The target is a YozE SAM-like domain-containing protein from Nocardioides, possibly just one domain of it, with this sequence: MSDRAIPTHETTPFTDWLREYADEDKIAGDLLGDMDDDTAVRGRDLSADELYDHVAAHNPHPEALAVIRRAARAGGYPFNRRE

Its binding site is largely helical and combines an acidic stretch, a hydrophobic patch and several histidines. The starting design, a 77-residue minibinder, is: MEEIISEEELEEIGERTYRRIQIYYGDKAKEIAEKAYKKALKEVKENGGSIEYFKEVLKEAIREAIKEFEKELEENQ

Modelled complex:
């Protein structure tokens, strides 16, 4: 049996992880719905930093930026933005 | 007898949509959601349809309103 803990960011795009994370976080679910309506993002694999920058440009509800940060932390994804 | 499911159900869908859009679009969410809701509601009331049809029309109307907003955002960049 393999006991390796594969870091999520090496094998799964952050945006795919976020869809799993939304099972545990209603704000993440709302964000995903908005992402599906945004043609600049829909269907694209984005890093946590890239998604954060894109969403921040919309002057979002602060919870949108917070959920990206906590989802990245929960999945072990690199994340270099503050706020 | 109208086959429209109910005004309350349509309003609930509209309200949930508005709250979702607020996450991404903050203060602009009201304009986006109201424009999309009015368009979708008019379509269903004029042509008839199901709650699922309303959701589809609303989704498309939201995407069009967002496209307009995204264009304005780039212009003010």

On the target, the acidic stretch includes D30, D34, D36, D37 and D38, the hydrophobic patch I27, L31, M35, V55 and A64, and the histidines are H54, H58 and H61. The binder meets them with helices 1 and 3. All structures and binding effects described here are computed, not measured. Edits always change the binder, and each design is made from and compared with the incumbent, the best design so far.

The first design combines R20K and Y24I in helix 1. Binder R20 forms salt bridges with target D34 and D37. Binder Y24 lies against target L31, M35, V55 and H58 and hydrogen-bonds to D38 and, through its backbone, D34. The pair is a large predicted loss for binding. No reliable complex emerges, so any reason is an inference: lysine may not reproduce arginine's bridging, and isoleucine may lack tyrosine's reach.

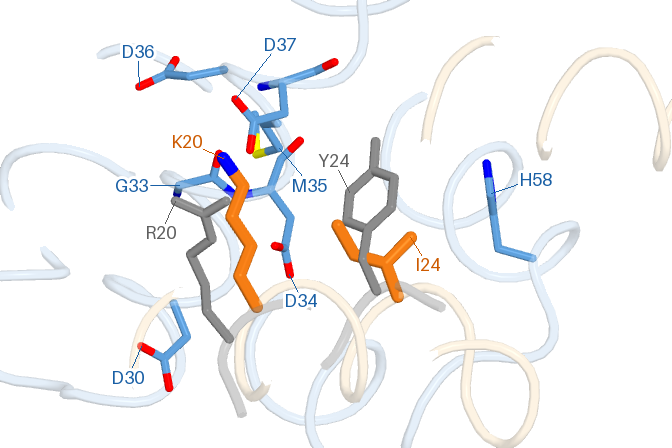
Y24I and R20K laid onto the incumbent's pose near target D34, M35 and D37, with old side chains gray, new ones orange and target residues blue. The close-ups each come from a single predicted structure, whose polar contacts are dashed; the text goes by what most predictions agree on, which may be fewer bonds.

Next, Y24R comes with I62M, which replaces a helix 3 residue resting against target D37. Consider this combination, which is predicted to worsen binding sharply. Its placement is uncertain. Although the site is acidic, position 24 faces hydrophobic residues, where burying a charge is probably costly.

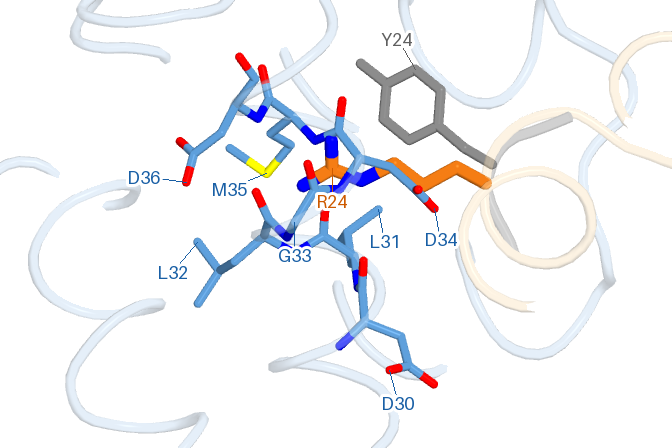
Y24R laid onto the incumbent's pose near target L31, D34 and M35.

I23R and R63N alter both interface helices. Binder I23 touches target I27, D30, L31 and A64, while binder R63 salt-bridges to target D37 and hydrogen-bonds to the D36 backbone. Note that these edits are expected to weaken the complex greatly. No dependable pose is found, but a charge in a hydrophobic spot and a missing salt bridge could each hurt.

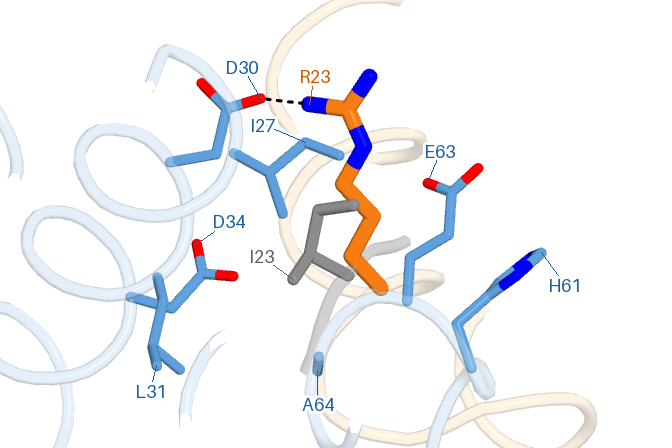
I23R with target I27, D30, L31 and A64.

Q22A shortens a helix 1 residue that only grazes target H61, and R63K changes the partner of target D37. The pair is a predicted loss for binding. The new contacts cannot be assigned. Lysine keeps the positive charge, so if position 63 is responsible, arginine's shape and hydrogen bonding may matter too.

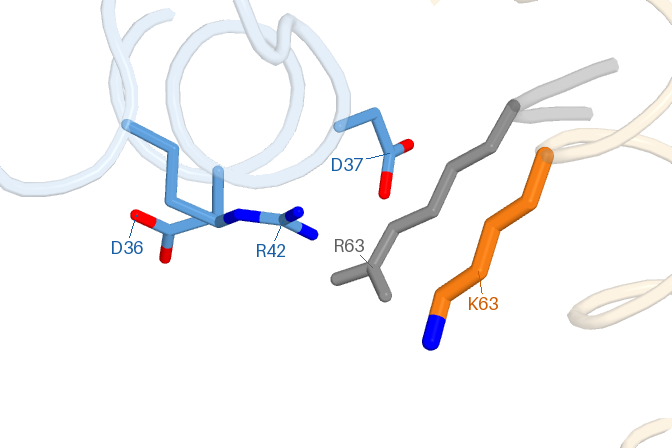
R63K with target D36, D37 and R42.

Y24T replaces the tyrosine on the hydrophobic patch, and I66R replaces a helix 3 contact with target D37. Consider these edits, which tend to make modelled binding much worse. The binder has no well-defined placement. Threonine is probably too short and polar for the patch, and any attraction between the new arginine and the target's acids fails to compensate.

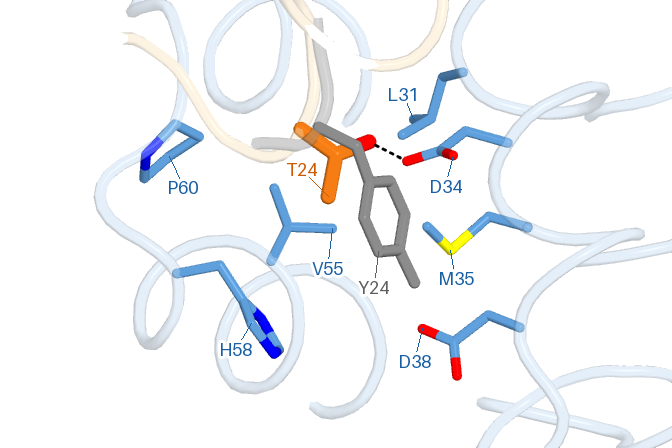
Y24T with target L31, M35, D38 and V55.

R20L and R63E change both binder arginines that pair with target D37. Note that the complex is expected to be far weaker. Its geometry is unresolved, but the chemistry suggests a reason: leucine cannot form a salt bridge, and glutamate brings negative charge toward an acidic surface.

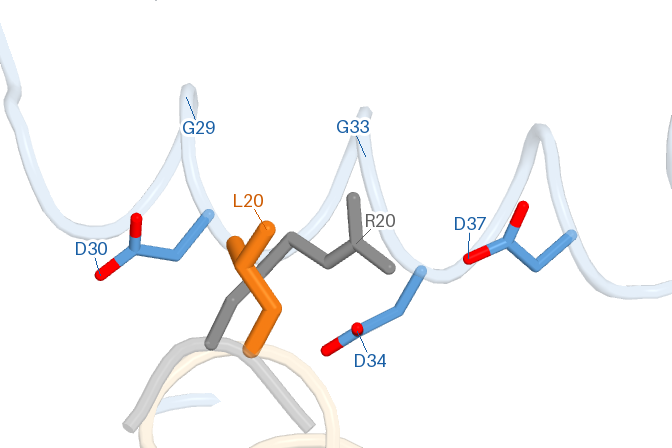
R20L laid onto the incumbent's pose near target D30, D34 and D37.

Y24I returns, now with E70T. In helix 3, binder E70 hydrogen-bonds to target H58 and sits near the like charge of D38. This design is a large loss for computed binding and yields no trustworthy pose. Any relief of charge repulsion is apparently outweighed, perhaps because a short, branched residue at 24 covers the patch poorly.

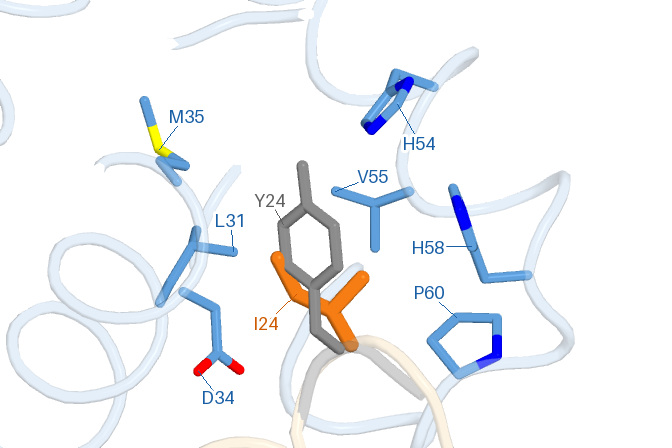
Y24I with target L31, M35, V55 and H58.

I23D puts an acid where isoleucine touches target D30 and L31, while R63I replaces the arginine beside target D36 and D37. Consider this pair, which is predicted to worsen binding severely. Contacts cannot be read reliably. Aspartate may be repelled by target D30, and isoleucine offers D37 no opposite charge.

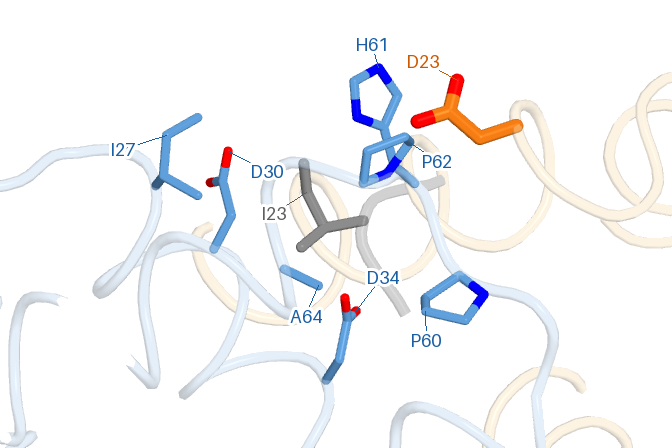
I23D laid onto the incumbent's pose near target I27, D30 and A64.

R20Y and I21H change neighbours in helix 1, where R20 bridges target D34 and D37 and I21 merely brushes D34. Note that the edits are expected to weaken the complex greatly. With no settled pose, losing the salt bridges is a plausible cause, though histidine could also disturb the binder's own packing.

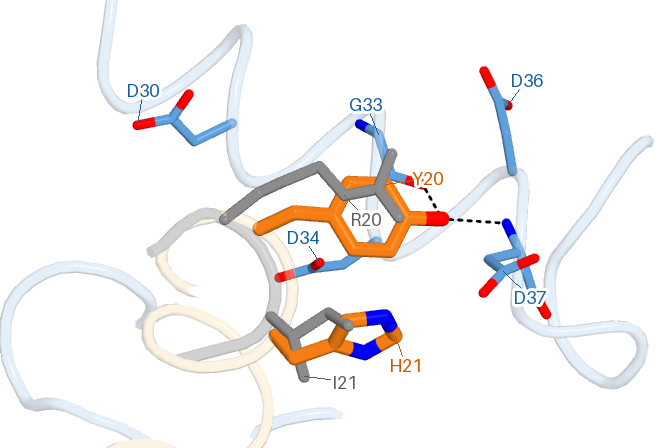
R20Y and I21H with target D30, D34 and D37.

L10A trims a helix 1 residue with no consistent target contact, and Y24K replaces the tyrosine against target L31 and M35. Together they are a large predicted loss for binding. The pose is again uncertain. As with arginine, a charge at 24 probably suits the patch badly, although an effect of L10A on the fold cannot be excluded.

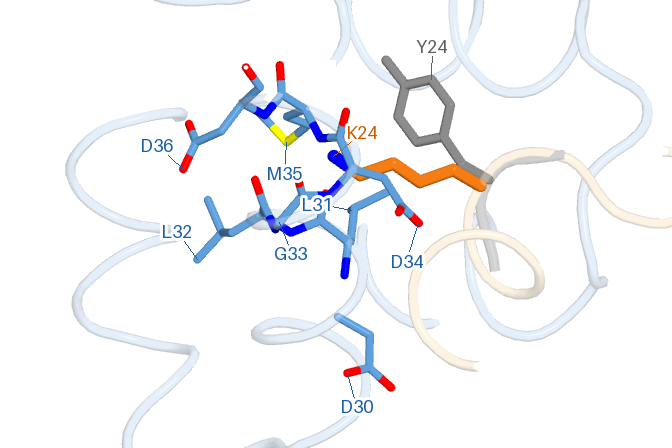
Y24K laid onto the incumbent's pose near target L31, D34 and M35.

Q22A, beside target H61, is now paired with Y25W, which enlarges a helix 1 residue leaning on target H58. Consider this design, which tends to leave predicted binding about where it was. Binder W25 touches target D38 as well as H58, and binder R63 gains a salt bridge to target D36. However, binder I23 loses target L31, and binder Y24 loses its backbone hydrogen bond to target D34. These shifts may cancel, and the starting design remains the incumbent. That Q22A is tolerated here hints that R63K caused their earlier joint loss.

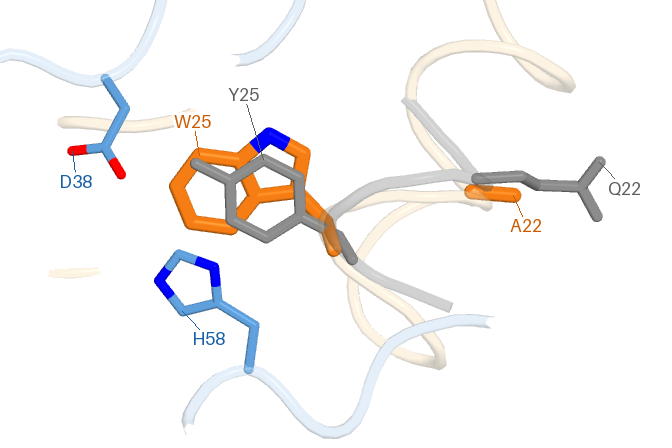
Y25W and Q22A with target D38 and H58.

Y24H puts a smaller ring on the hydrophobic patch, and F69Q replaces a helix 3 ring that rests against target H58. Note that this pair is expected to weaken the complex substantially. No convincing arrangement is found. Both replacements are more polar, so lost hydrophobic contact is a reasonable guess.

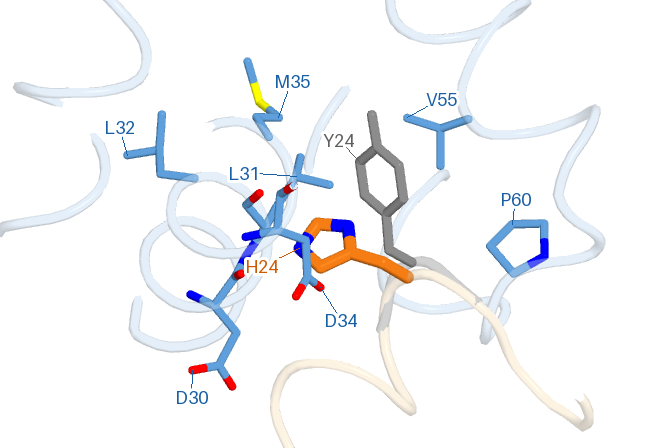
Y24H laid onto the incumbent's pose near target L31, M35 and V55.

I21L changes the residue skimming target D34, and Y24M replaces the tyrosine that covers the patch and hydrogen-bonds to target D38. The pair is a predicted gain for binding, and both edits carry forward in the new incumbent. Binder M24 keeps target L31, M35 and V55 and the backbone hydrogen bond to D34, but gives up D38 and H58. Binder L21 still only skims D34, and binder R63 now touches target R42. Flexible, unbranched methionine may fit the patch more comfortably, but the contacts alone do not explain the gain or separate the edits.

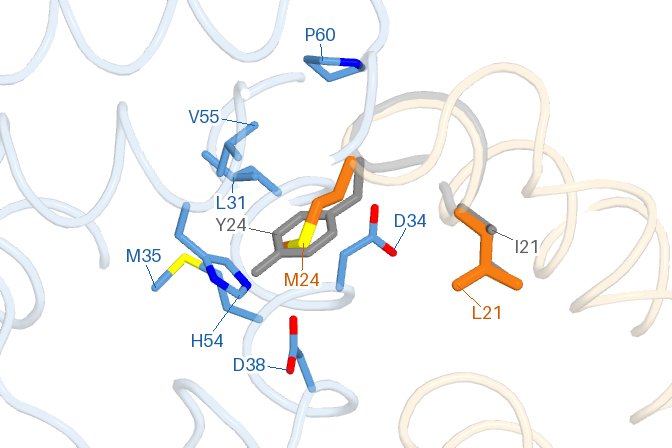
Y24M and I21L with target L31, D34, M35 and V55.

On this incumbent, I23K and I62N replace the isoleucines that meet the target's hydrophobic patch and D37, respectively. Consider these edits, which tend to make computed binding far worse. The binder cannot be placed reliably. Lysine joins arginine and aspartate in suggesting that position 23 tolerates neither charge, although each comes with a second edit.

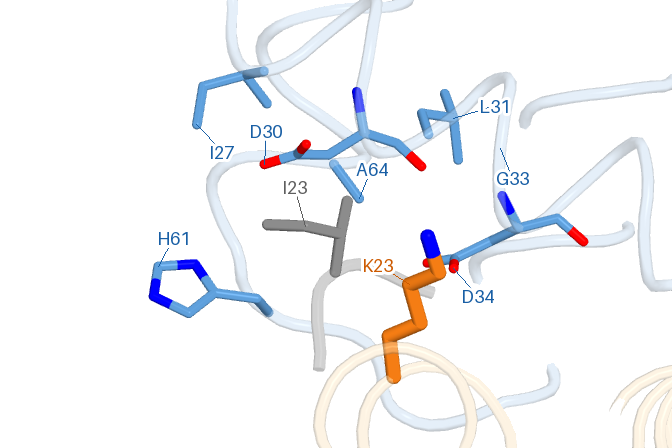
I23K laid onto the incumbent's pose near target I27, D30, L31 and A64.

F69Y and E70Y change adjacent helix 3 residues that both touch target H58, with E70 also close to target D38. Note that the pair is expected to strengthen the complex, so it carries forward in a new incumbent. Binder Y69 hydrogen-bonds to target H58, while binder Y70 hydrogen-bonds to target D38, H54 and H58 and also touches A40. Elsewhere, binder M24 reaches target D38 and H58, and binder Q22 forms a backbone hydrogen bond with target H61. Trading charge repulsion for rings that both pack and hydrogen-bond probably helps, though neither edit is tested alone.

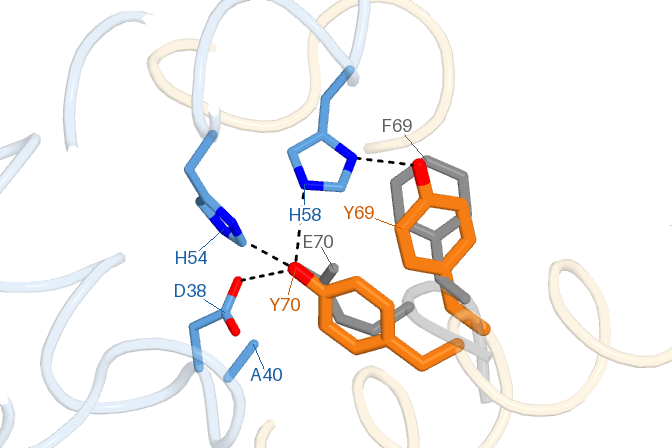
E70Y and F69Y with target D38, A40, H54 and H58.

L21M alters the marginal contact with target D34, and M24W enlarges the residue nestled against target L31, M35 and V55. The pair is a large predicted loss for binding. Binder W24 reaches target V41, L51 and H54 and hydrogen-bonds to D38, while both it and binder Y25 lose target H58. The contacts do not readily explain so large a drop; the bulky ring may strain the fit.

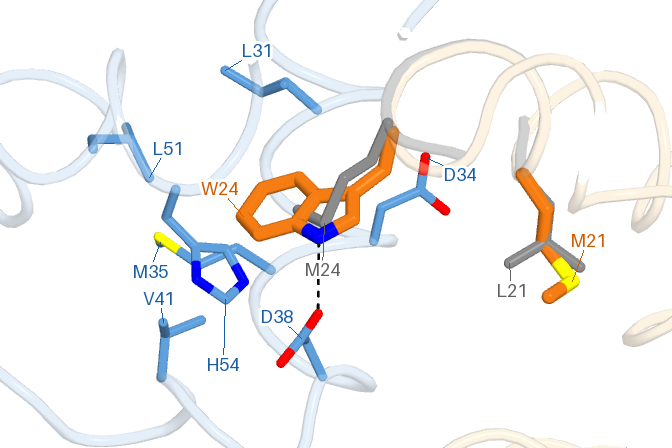
M24W and L21M with target L31, M35, D38, V41 and L51.

R63Y replaces the arginine bonded to target D36 and D37, and Y69L replaces a tyrosine bonded to target H58. Consider this combination, which is predicted to worsen binding greatly. Binder Y63 touches target T39 and R42 instead, L69 makes no lasting contact, and binder Q22 loses its backbone bond to target H61. Releasing helix 3 from both D37 and part of its hold on H58 is the likely cost.

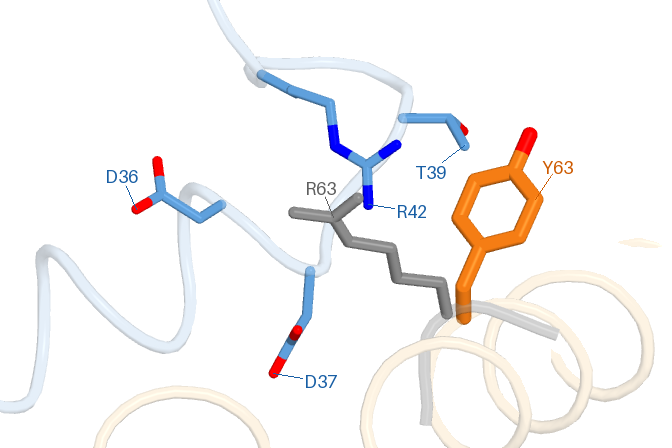
R63Y with target D36, D37, T39 and R42.

I66N changes a residue lying against target D37 and D38, and Y69G removes a ring beside target H58. Note that these edits are expected to leave the complex far weaker. Binder N66 still touches target D38 and hydrogen-bonds to the D37 backbone, but G69 no longer engages the target. The missing ring may matter, and glycine could also destabilize the helix.

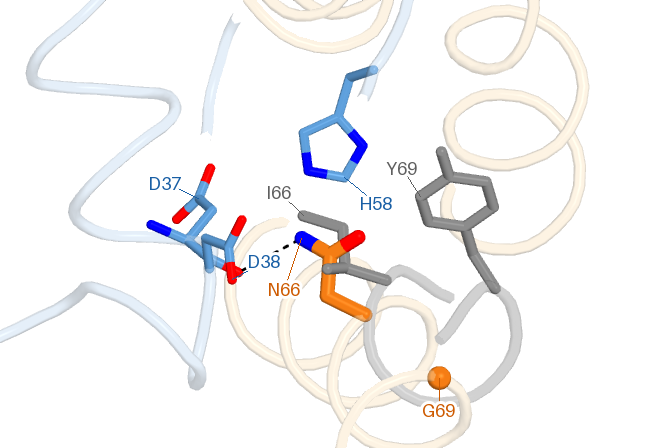
I66N and Y69G with target D37, D38 and H58.

The best design overall carries I21L, Y24M, F69Y and E70Y. It has a confidently modelled interface and is predicted to bind far better than the start. Its sequence is: MEEIISEEELEEIGERTYRRLQIMYGDKAKEIAEKAYKKALKEVKENGGSIEYFKEVLKEAIREAIKEYYKELEENQ

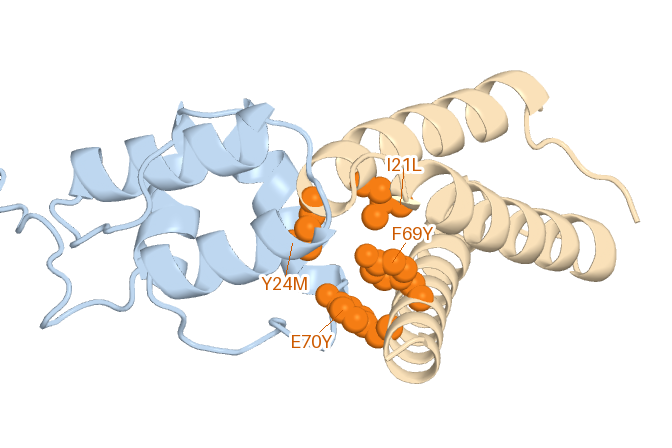
The whole final complex, with the target pale blue, the binder pale orange and side chains that differ from the start as orange spheres.

Because the edits come in pairs, lessons about single positions remain inferences. On binder helix 1, the predictions favor isoleucine at 23 and methionine at 24, alongside leucine at 21, to meet the target's hydrophobic patch. Tyrosine also serves at 24. Backbone hydrogen bonds from binder positions 22 and 23 to target H61 accompany this packing. Along the acidic stretch, they favor arginine at binder positions 20 and 63, the former bridging target D34 and D37 and the latter D37, with binder I62 and I66 lying alongside. At binder positions 69 and 70 they favor tyrosines, which together pack and hydrogen-bond around target H58, H54 and D38.

The predictions argue against charge at binder position 23 or 24, short or small polar side chains or bulky tryptophan at 24, replacing either arginine, and losing the ring at 69. Acidic as this target is, the favored binder keeps its positive charges on the aspartates and meets the patch beside them with uncharged side chains of the right size.